A largely hydrophobic patch of helix, bordered by charged and polar groups, poses a double problem: a binder must cover the greasy surface while suiting the chemistry of its rim. Here that patch belongs to a Tyr recombinase domain-containing protein from Bacteroides.

Target sequence: MKSLPIKNTSLTLEETNLILKARFTITRLDKIRDIFLFSCFTGLSYNDIKNLTINNLVITPDGKYWLKIYVQKSNTPIKIPLLDISRTIIEKYRNSSNETGSLLPVPSIQKTNYYLKEVGKECKLEKHLTFNFARHTFICTIIMGNDLETSIVNKLIGRKVQGNSKITDFQLYKAMKTVSEKLKGNNIINI

Starting minibinder, 64 residues: MSRRQRILKRRAERALERAEIQLEKYEEDLESGDGSDNSADVILYLKARIEFLRRQIEIIEEQS

Modelled complex:
């Protein structure tokens, strides 16, 4: 049976943590690292993130952050609960977002991939980063090992409402809370 | 192997069987054109999960 090497297109927890903890004095590298990590911890593609605005952000009365994502084939938005690191990144850019309306300061894909190569070098990663690594990292590294039901995963990464209509917001929240607790146990979040 | 290790192994084996069945279904749906635009990513997840579960079972067996 033919098998594609998934590890060649995703980061380990250790590699992700190196990027998270890196300190960049160059502003464009700091921004690109944050945008890349936002994709790693949300599972959103480059185009999804580039198109996010302040209107996609929902903050519930208990202080929890959600994104409302509008799928092209559906009038019903999908709500995705955010991990604490994703909230931290959003708040870092809140002043810019208030001025521009865009949730994050996403440059062109060409600039993003160009600067990601430098981010990888600064973090001493052996892999040559492109933005495609981020979604694979969410799937293979961030949510892996949490015993999530496939229906939950499909809602988190699939975005298609018809196949996912029975999954409630509370079920998604509980799943991502489990992911958050495992990441805390590995010193990824809040360090 | 301890009783706890047997329980953990059995849980992993059941999860592996479920993941393998789900992978077959998603691969069939994709091949027939019934899959959504996210089916390739769900297949990626299921393949990675199967590999993860097989490794967990090996670890339990190595510890016994």
């Amino acid at each position: 049976m033919k098998s594609l090497p998934i590890k060649n297109t995703s980061l380990t927890l250790e590699e992700t943590n190196l990027i998270l903890k890196a300190r960049f004095t160059i502003t464009r590298l700091d921004k690109i690292r944050d945008i890349f990590l936002f994709s790693c911890f949300t599972g959103l593609s480059y185009n999804d993130i580039k198109n996010l605005t302040i209107n996609n952000l929902v903050i519930t009365p208990d202080g929890k952050y959600w994104l409302k994502i509008y799928v092209q084939k559906s009038n019903t938005p999908i709500k995705i609960p955010l991990l604490d690191i994703s909230r931290t990144i959003i708040e870092k850019y809140r002043n810019s977002s208030n001025e521009t309306g865009s949730l994050l300061p996403v440059p062109s894909i060409q600039k993003t991939n160009y600067y990601l190569k430098e981010v990888g070098k600064e973090c001493k990663l052996e892999k040559h980063l492109t933005f495609n690594f981020a979604r694979h990292t969410f799937i293979c590294t961030i949510i892996m090992g949490n015993d999530l039901e496939t229906s939950i995963v499909n809602k988190l990464i699939g975005r298609k409402v018809q196949g996912n209509s029975k999954i409630t917001d509370f079920q998604l929240y509980k799943a991502m809370k489990t992911v958050s607790e495992k990441l805390k146990g590995n010193n990824i979040i809040n360090i | 192997m301890s009783r706890r290790q047997r329980i953990l192994k059995r849980r992993a084996e059941r999860a592996l069987e479920r993941a393998e069945i789900q992978l077959e279904k998603y691969e069939e749906d994709l091949e027939s054109g019934d899959g959504s635009d996210n089916s390739a990513d769900v297949i990626l997840y299921l393949k990675a999960r199967i590999e993860f579960l097989r490794r967990q079972i090996e670890i339990i067996e190595e510890q016994s």

All structures and binding outcomes here are computed predictions, not measurements.

The binder's second helix lays Leu44, Tyr45, Ala48 and Phe52 along a target surface that includes Ile139, Cys140 and Met144. Every mutation is made in the binder, and each mutant is built on and compared with the baseline, the best design so far.

Q: What happens on changing aspartate 37 to proline and aspartate 41 to glutamine? Asp37, in a loop, has no lasting target contact; Asp41 touches target Ile139 and forms a salt bridge with target Arg135.

A: The predicted effect is negative. No reliable bound structure emerges, so the cause is uncertain, though neutral glutamine cannot keep the salt bridge.

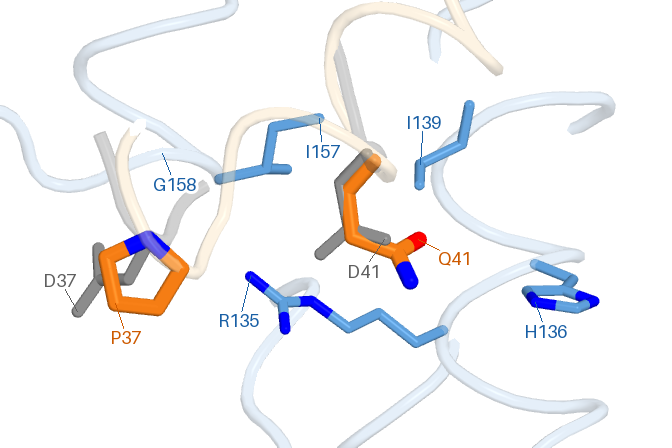
Aspartate 37 to proline and aspartate 41 to glutamine near target Arg135 and Ile139, with old side chains gray, new ones orange and target residues blue. The close-ups each come from a single predicted structure, whose polar contacts are dashed; the discussion ignores those that don't recur across predictions.

Q: What about valine 42 to isoleucine with arginine 49 to tyrosine? Val42 rests against target Asn154 and Ile157; Arg49 touches target Met144 and pairs with target Asp147.

A: This is a predicted gain, and the mutant becomes the baseline. Ile42 keeps both neighbours, while Tyr49 keeps Met144 but loses the salt bridge. Isoleucine's extra carbon may fill the space better, though neither mutation is tested alone.

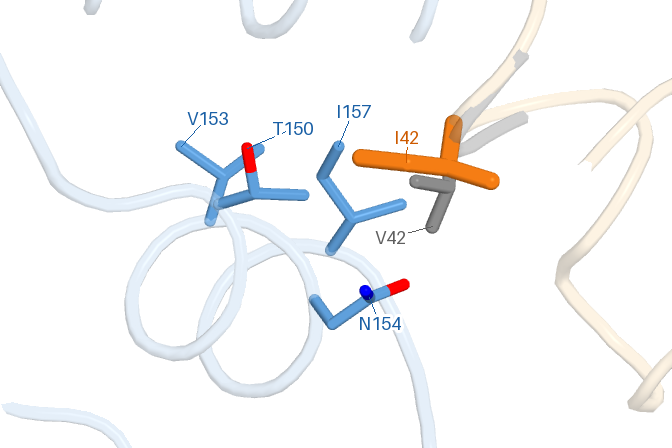
Valine 42 to isoleucine beside target Asn154 and Ile157.

Q: How do asparagine 38 to glycine, lysine 47 to tyrosine and isoleucine 50 to phenylalanine fare? Asn38 meets target Gly158, Lys47 meets target Leu4, and Ile50 has no regular partner.

A: The predicted loss is large. The mutant cannot be placed confidently on the target, so contacts offer no explanation.

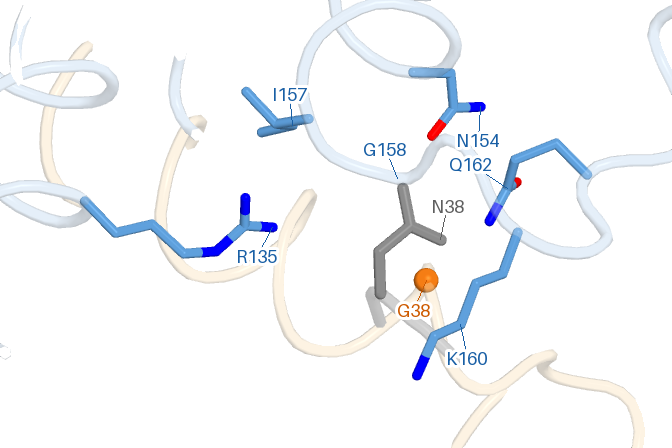
Asparagine 38 to glycine near target Ile157 and Gly158.

Q: What follows from aspartate 41 to methionine and tyrosine 45 to tryptophan? Asp41 pairs with target Arg135; Tyr45 nestles among target Ile139, Ile143, Met144 and Val153.

A: This mutant is expected to be a weaker binder. Met41 touches Arg135 without pairing charges. Trp45 reaches target Thr150 but leaves Ile143 and Met144, and binder Leu44 and Ala48 lose target Cys140. The bulkier ring, the missing charge or both may be responsible.

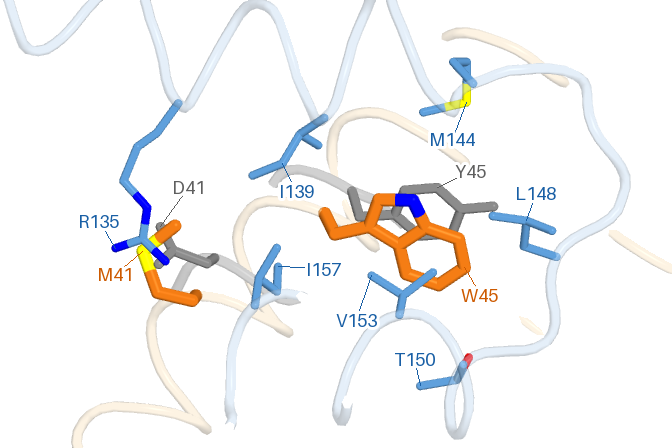
Tyrosine 45 to tryptophan and aspartate 41 to methionine among target Arg135, Ile139 and Val153.

Q: What do phenylalanine 52 to tyrosine and arginine 54 to glutamate do? Phe52 covers target Met144 and Gly145; Arg54 makes no consistent contact.

A: Predicted binding is essentially unchanged, and the baseline stays. Tyr52 covers the same residues and Glu54 finds none, suggesting that either ring suits position 52.

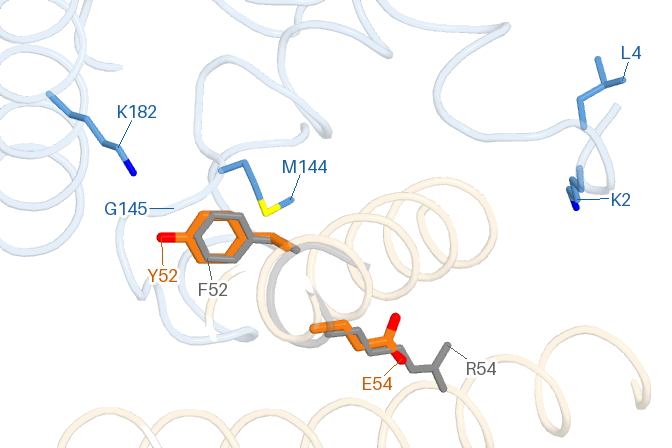
Phenylalanine 52 to tyrosine and arginine 54 to glutamate, with target Met144 and Gly145.

Q: What about serine 36 to alanine with isoleucine 42 to serine? Loop residue Ser36 has no stable partner; Ile42 lies against target Asn154 and Ile157.

A: The result is a predicted loss. Ala36 stays unengaged, and Ser42 hydrogen-bonds to Asn154 but leaves Ile157. That bond probably does not repay the lost hydrophobic packing.

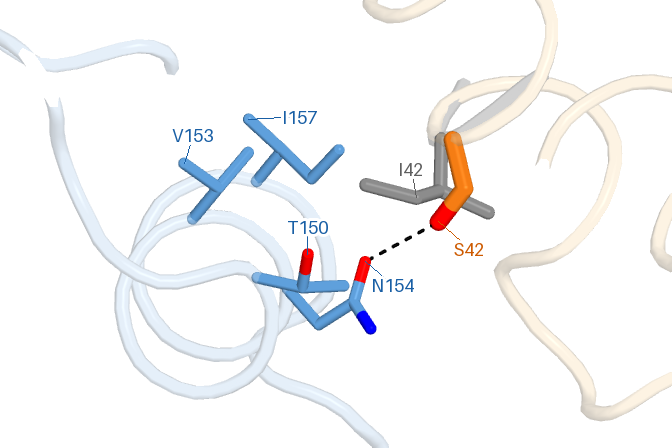
Isoleucine 42 to serine beside target Asn154 and Ile157.

Q: How do aspartate 37 to leucine, isoleucine 42 to glutamine and lysine 47 to glutamine fare? Asp37 is unengaged, Ile42 touches target Asn154 and Ile157, and Lys47 touches target Leu4.

A: The predicted effect is strongly negative. The binder shifts, and its Gln22 loses a hydrogen bond to target Thr150. Gln42 hydrogen-bonds to Asn154, and Gln47 to the backbone of target Ser3. A polar residue at 42 again looks unsuitable, although the other mutations may contribute.

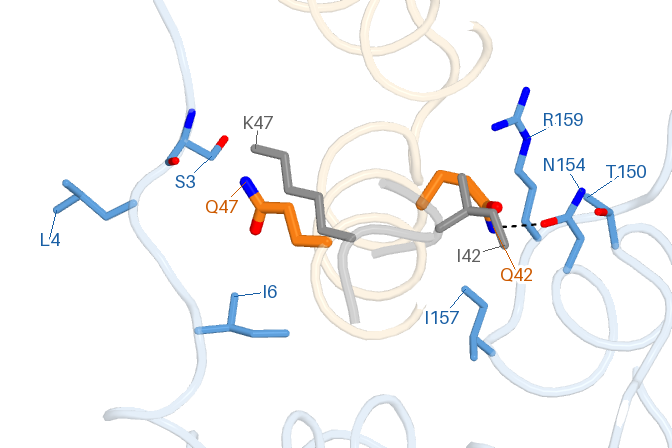
Isoleucine 42 and lysine 47 each to glutamine, near target Ser3, Leu4 and Asn154.

Q: What comes of lysine 47 to tryptophan and glutamate 51 to leucine? These second-helix residues touch target Leu4 and Ser3, respectively.

A: The mutant is expected to be a much weaker binder. Trp47 spreads over target Lys2, Leu4 and Pro5, and Leu51 meets Leu4. These contacts do not explain the result; perhaps this edge suits charged side chains better than greasy ones.

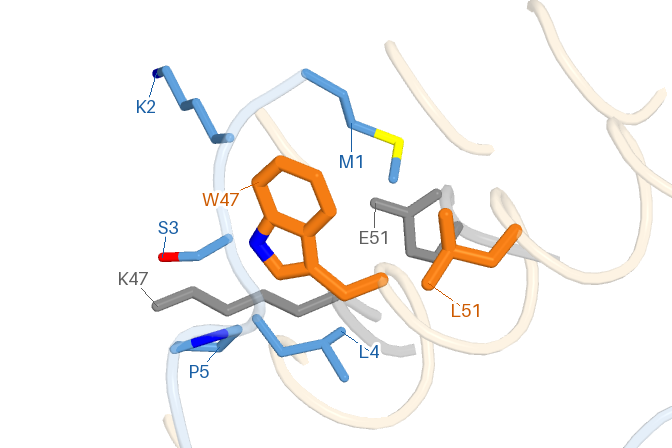
Lysine 47 to tryptophan and glutamate 51 to leucine along target Met1 through Pro5.

Q: What about aspartate 37 to proline, alanine 48 to threonine and phenylalanine 52 to tyrosine? Asp37 lacks a partner, Ala48 touches target Cys140, and Phe52 covers target Met144 and Gly145.

A: The predicted effect is positive, and all three are carried forward. Thr48 reaches Met144 as well as Cys140, Tyr52 keeps the ring's contacts, and binder Tyr49 gains a hydrogen bond to target Asp147. Threonine may fill a gap, and Pro37, still unengaged, may stiffen the loop; their shares cannot be separated.

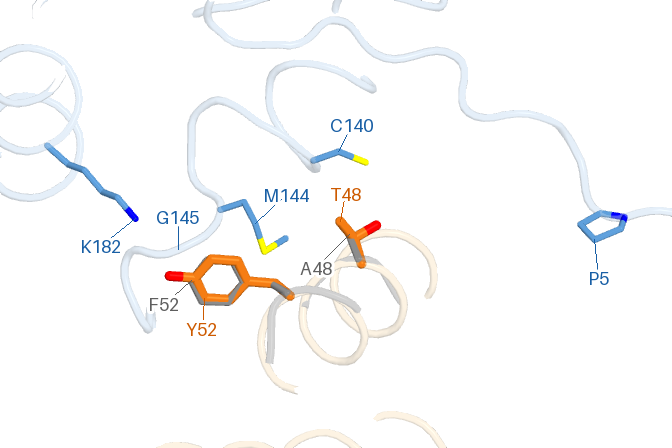
Alanine 48 to threonine and phenylalanine 52 to tyrosine by target Cys140, Met144 and Gly145.

Q: What follows from asparagine 38 to histidine, tyrosine 45 to glutamine and leucine 46 to phenylalanine? Asn38 hydrogen-bonds to the backbone of target Gly158, Tyr45 fills the hydrophobic patch, and Leu46 makes no lasting contact.

A: A large predicted loss follows, with no dependable bound structure. Removing the central aromatic ring is a plausible but unproven cause.

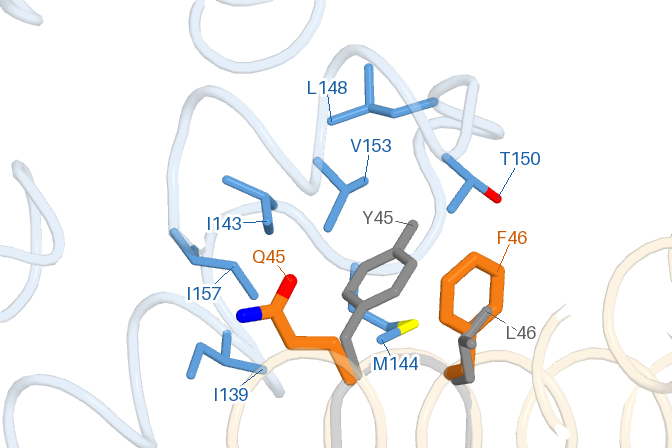
Tyrosine 45 to glutamine and leucine 46 to phenylalanine, overlaid on the baseline's pose near target Ile139, Met144 and Val153.

Q: And asparagine 38 to aspartate with tyrosine 45 to leucine? Again, Asn38 meets target Gly158, and Tyr45 the cluster around target Ile143 and Val153.

A: A much weaker binder is expected. It docks differently, with Asp38 paired to target Arg159 and Leu45 against target His136, Ile139 and Cys140. Hydrophobicity alone may not suffice at 45, though the new charge could also redirect the binder.

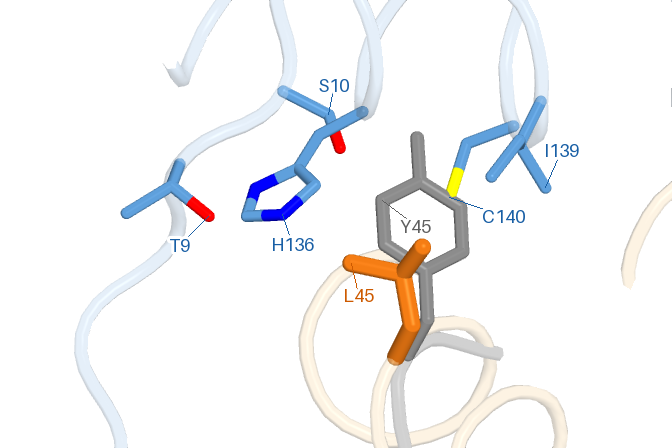
Tyrosine 45 to leucine, with the binders overlaid, near target His136, Ile139 and Cys140.

Q: What do glutamine 22 to glutamate and tyrosine 49 to arginine do? Gln22, on the first helix, grazes target Thr150; Tyr49 touches target Met144 and hydrogen-bonds to target Asp147.

A: They bring a predicted gain and join the baseline. Glu22 hydrogen-bonds to Thr150, and Arg49 restores the salt bridge while keeping Met144. Among other adjustments, binder Tyr45 gains a hydrogen bond to the backbone of target Leu148. Better polar pairing at the rim is a likely reason.

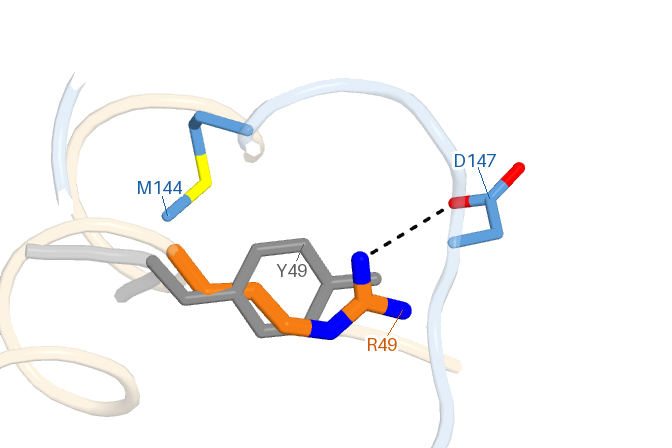
Tyrosine 49 to arginine beside target Met144 and Asp147.

Q: How do glutamate 22 to aspartate, asparagine 38 to histidine and leucine 44 to isoleucine fare? Glu22 and Asn38 hydrogen-bond to target Thr150 and Asn154, respectively; Leu44 touches target Ile6, His136, Ile139 and Cys140.

A: The predicted effect is negative. Asp22 keeps its bond and His38 bonds to target Arg135 and the Ile157 backbone, but Ile44 retains only Ile6. Branching nearer the backbone may keep isoleucine from reaching the target helix.

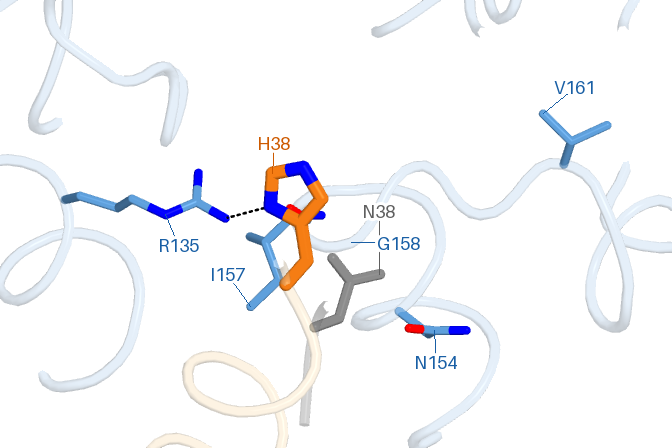
Asparagine 38 to histidine near target Arg135, Asn154 and Ile157.

Q: What about tyrosine 26 to arginine with leucine 44 to alanine? Tyr26, on the first helix, rests on target Thr150; Leu44 spans target Ile6, His136, Ile139 and Cys140.

A: The predicted loss is large. Arg26 only brushes Thr150, and Ala44 keeps just Ile6. Alanine probably leaves a cavity, though losing the Tyr26 ring may matter too.

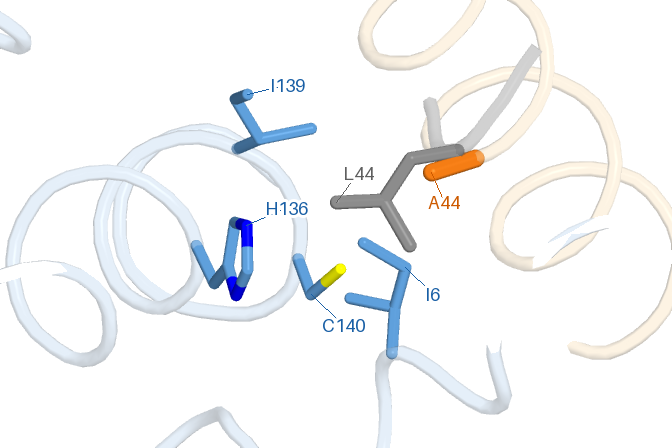
Leucine 44 to alanine among target Ile6, His136, Ile139 and Cys140.

Q: What comes of glutamate 22 to glutamine and tyrosine 52 to alanine? Glu22 hydrogen-bonds to target Thr150; Tyr52 covers target Met144 and Gly145 and hydrogen-bonds to target Lys182.

A: This mutant is expected to be a weaker binder. Gln22 keeps its hydrogen bond, whereas Ala52 loses touch with the target, making the missing ring the likelier cause.

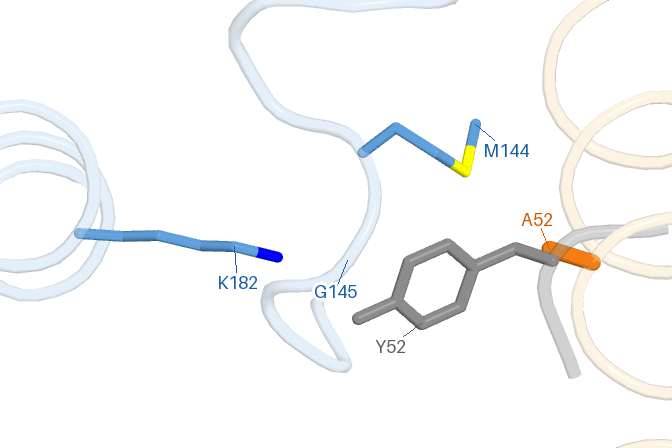
Tyrosine 52 to alanine by target Met144, Gly145 and Lys182.

Q: What happens with serine 36 to glycine and serine 39 to isoleucine? They sit in the loop and at the start of the second helix, neither in sustained contact with the target.

A: A stronger binder is expected, and both mutations are kept. Ile39 lies against target Arg159, Gly36 brushes it, and the backbones of binder Gly35 and Pro37 hydrogen-bond to it. Binder Tyr26 replaces Asn38 in bonding to target Asn154. Glycine may let the loop turn toward the arginine's charged tip while isoleucine covers its hydrocarbon stem.

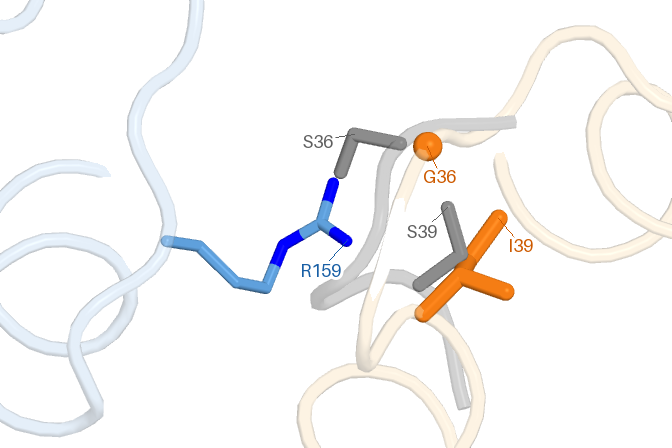
Serine 36 to glycine and serine 39 to isoleucine beside target Arg159.

Q: What about serine 2 to threonine with arginine 49 to tyrosine? Ser2, near the chain's start, has no partner; Arg49 touches target Met144 and pairs with target Asp147.

A: The outcome is a predicted loss. Tyr49 trades the salt bridge for a hydrogen bond, and the binder's loop loses its backbone bonds to target Arg159. Since Thr2 stays unengaged, arginine seems preferable at 49, suggesting that Ile42 drove the earlier predicted gain alongside Tyr49.

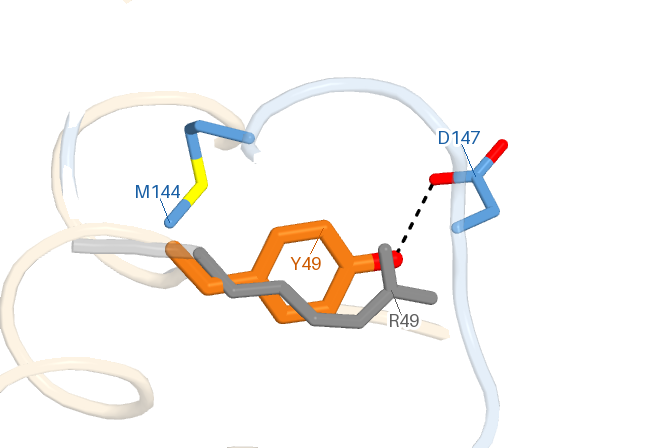
Arginine 49 to tyrosine beside target Met144 and Asp147.

The best design overall is the mutant that introduces Gly36 and Ile39, which also carries Glu22, Pro37, Ile42, Thr48 and Tyr52. Its interface is modelled with confidence, and it is expected to be a much stronger binder than the starting design.

Final sequence: MSRRQRILKRRAERALERAEIELEKYEEDLESGDGGPNIADIILYLKTRIEYLRRQIEIIEEQS

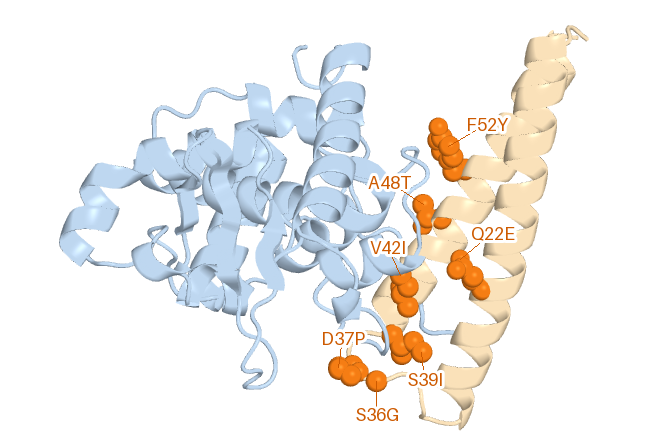
The final complex, with the target pale blue, the binder pale orange and side chains that differ from the start as orange spheres.

For this target, the predictions favor a closely fitted core on the binder's second helix: hydrophobic isoleucine at 42, leucine at 44, tyrosine at 45, threonine at 48 and an aromatic ring at 52. At the rim, they favor Asp41 and Arg49 opposite target Arg135 and Asp147, a hydrogen-bonding residue at 22 for target Thr150, and Ile39 with a loop whose backbone can engage target Arg159.

They disfavor polar residues at 42, smaller or reshaped side chains at 44, replacing Tyr45, removing the ring at 52, giving up the rim's salt bridges, and bulky aromatics at 47. Because these mutations come in combinations, each single-position preference remains an inference.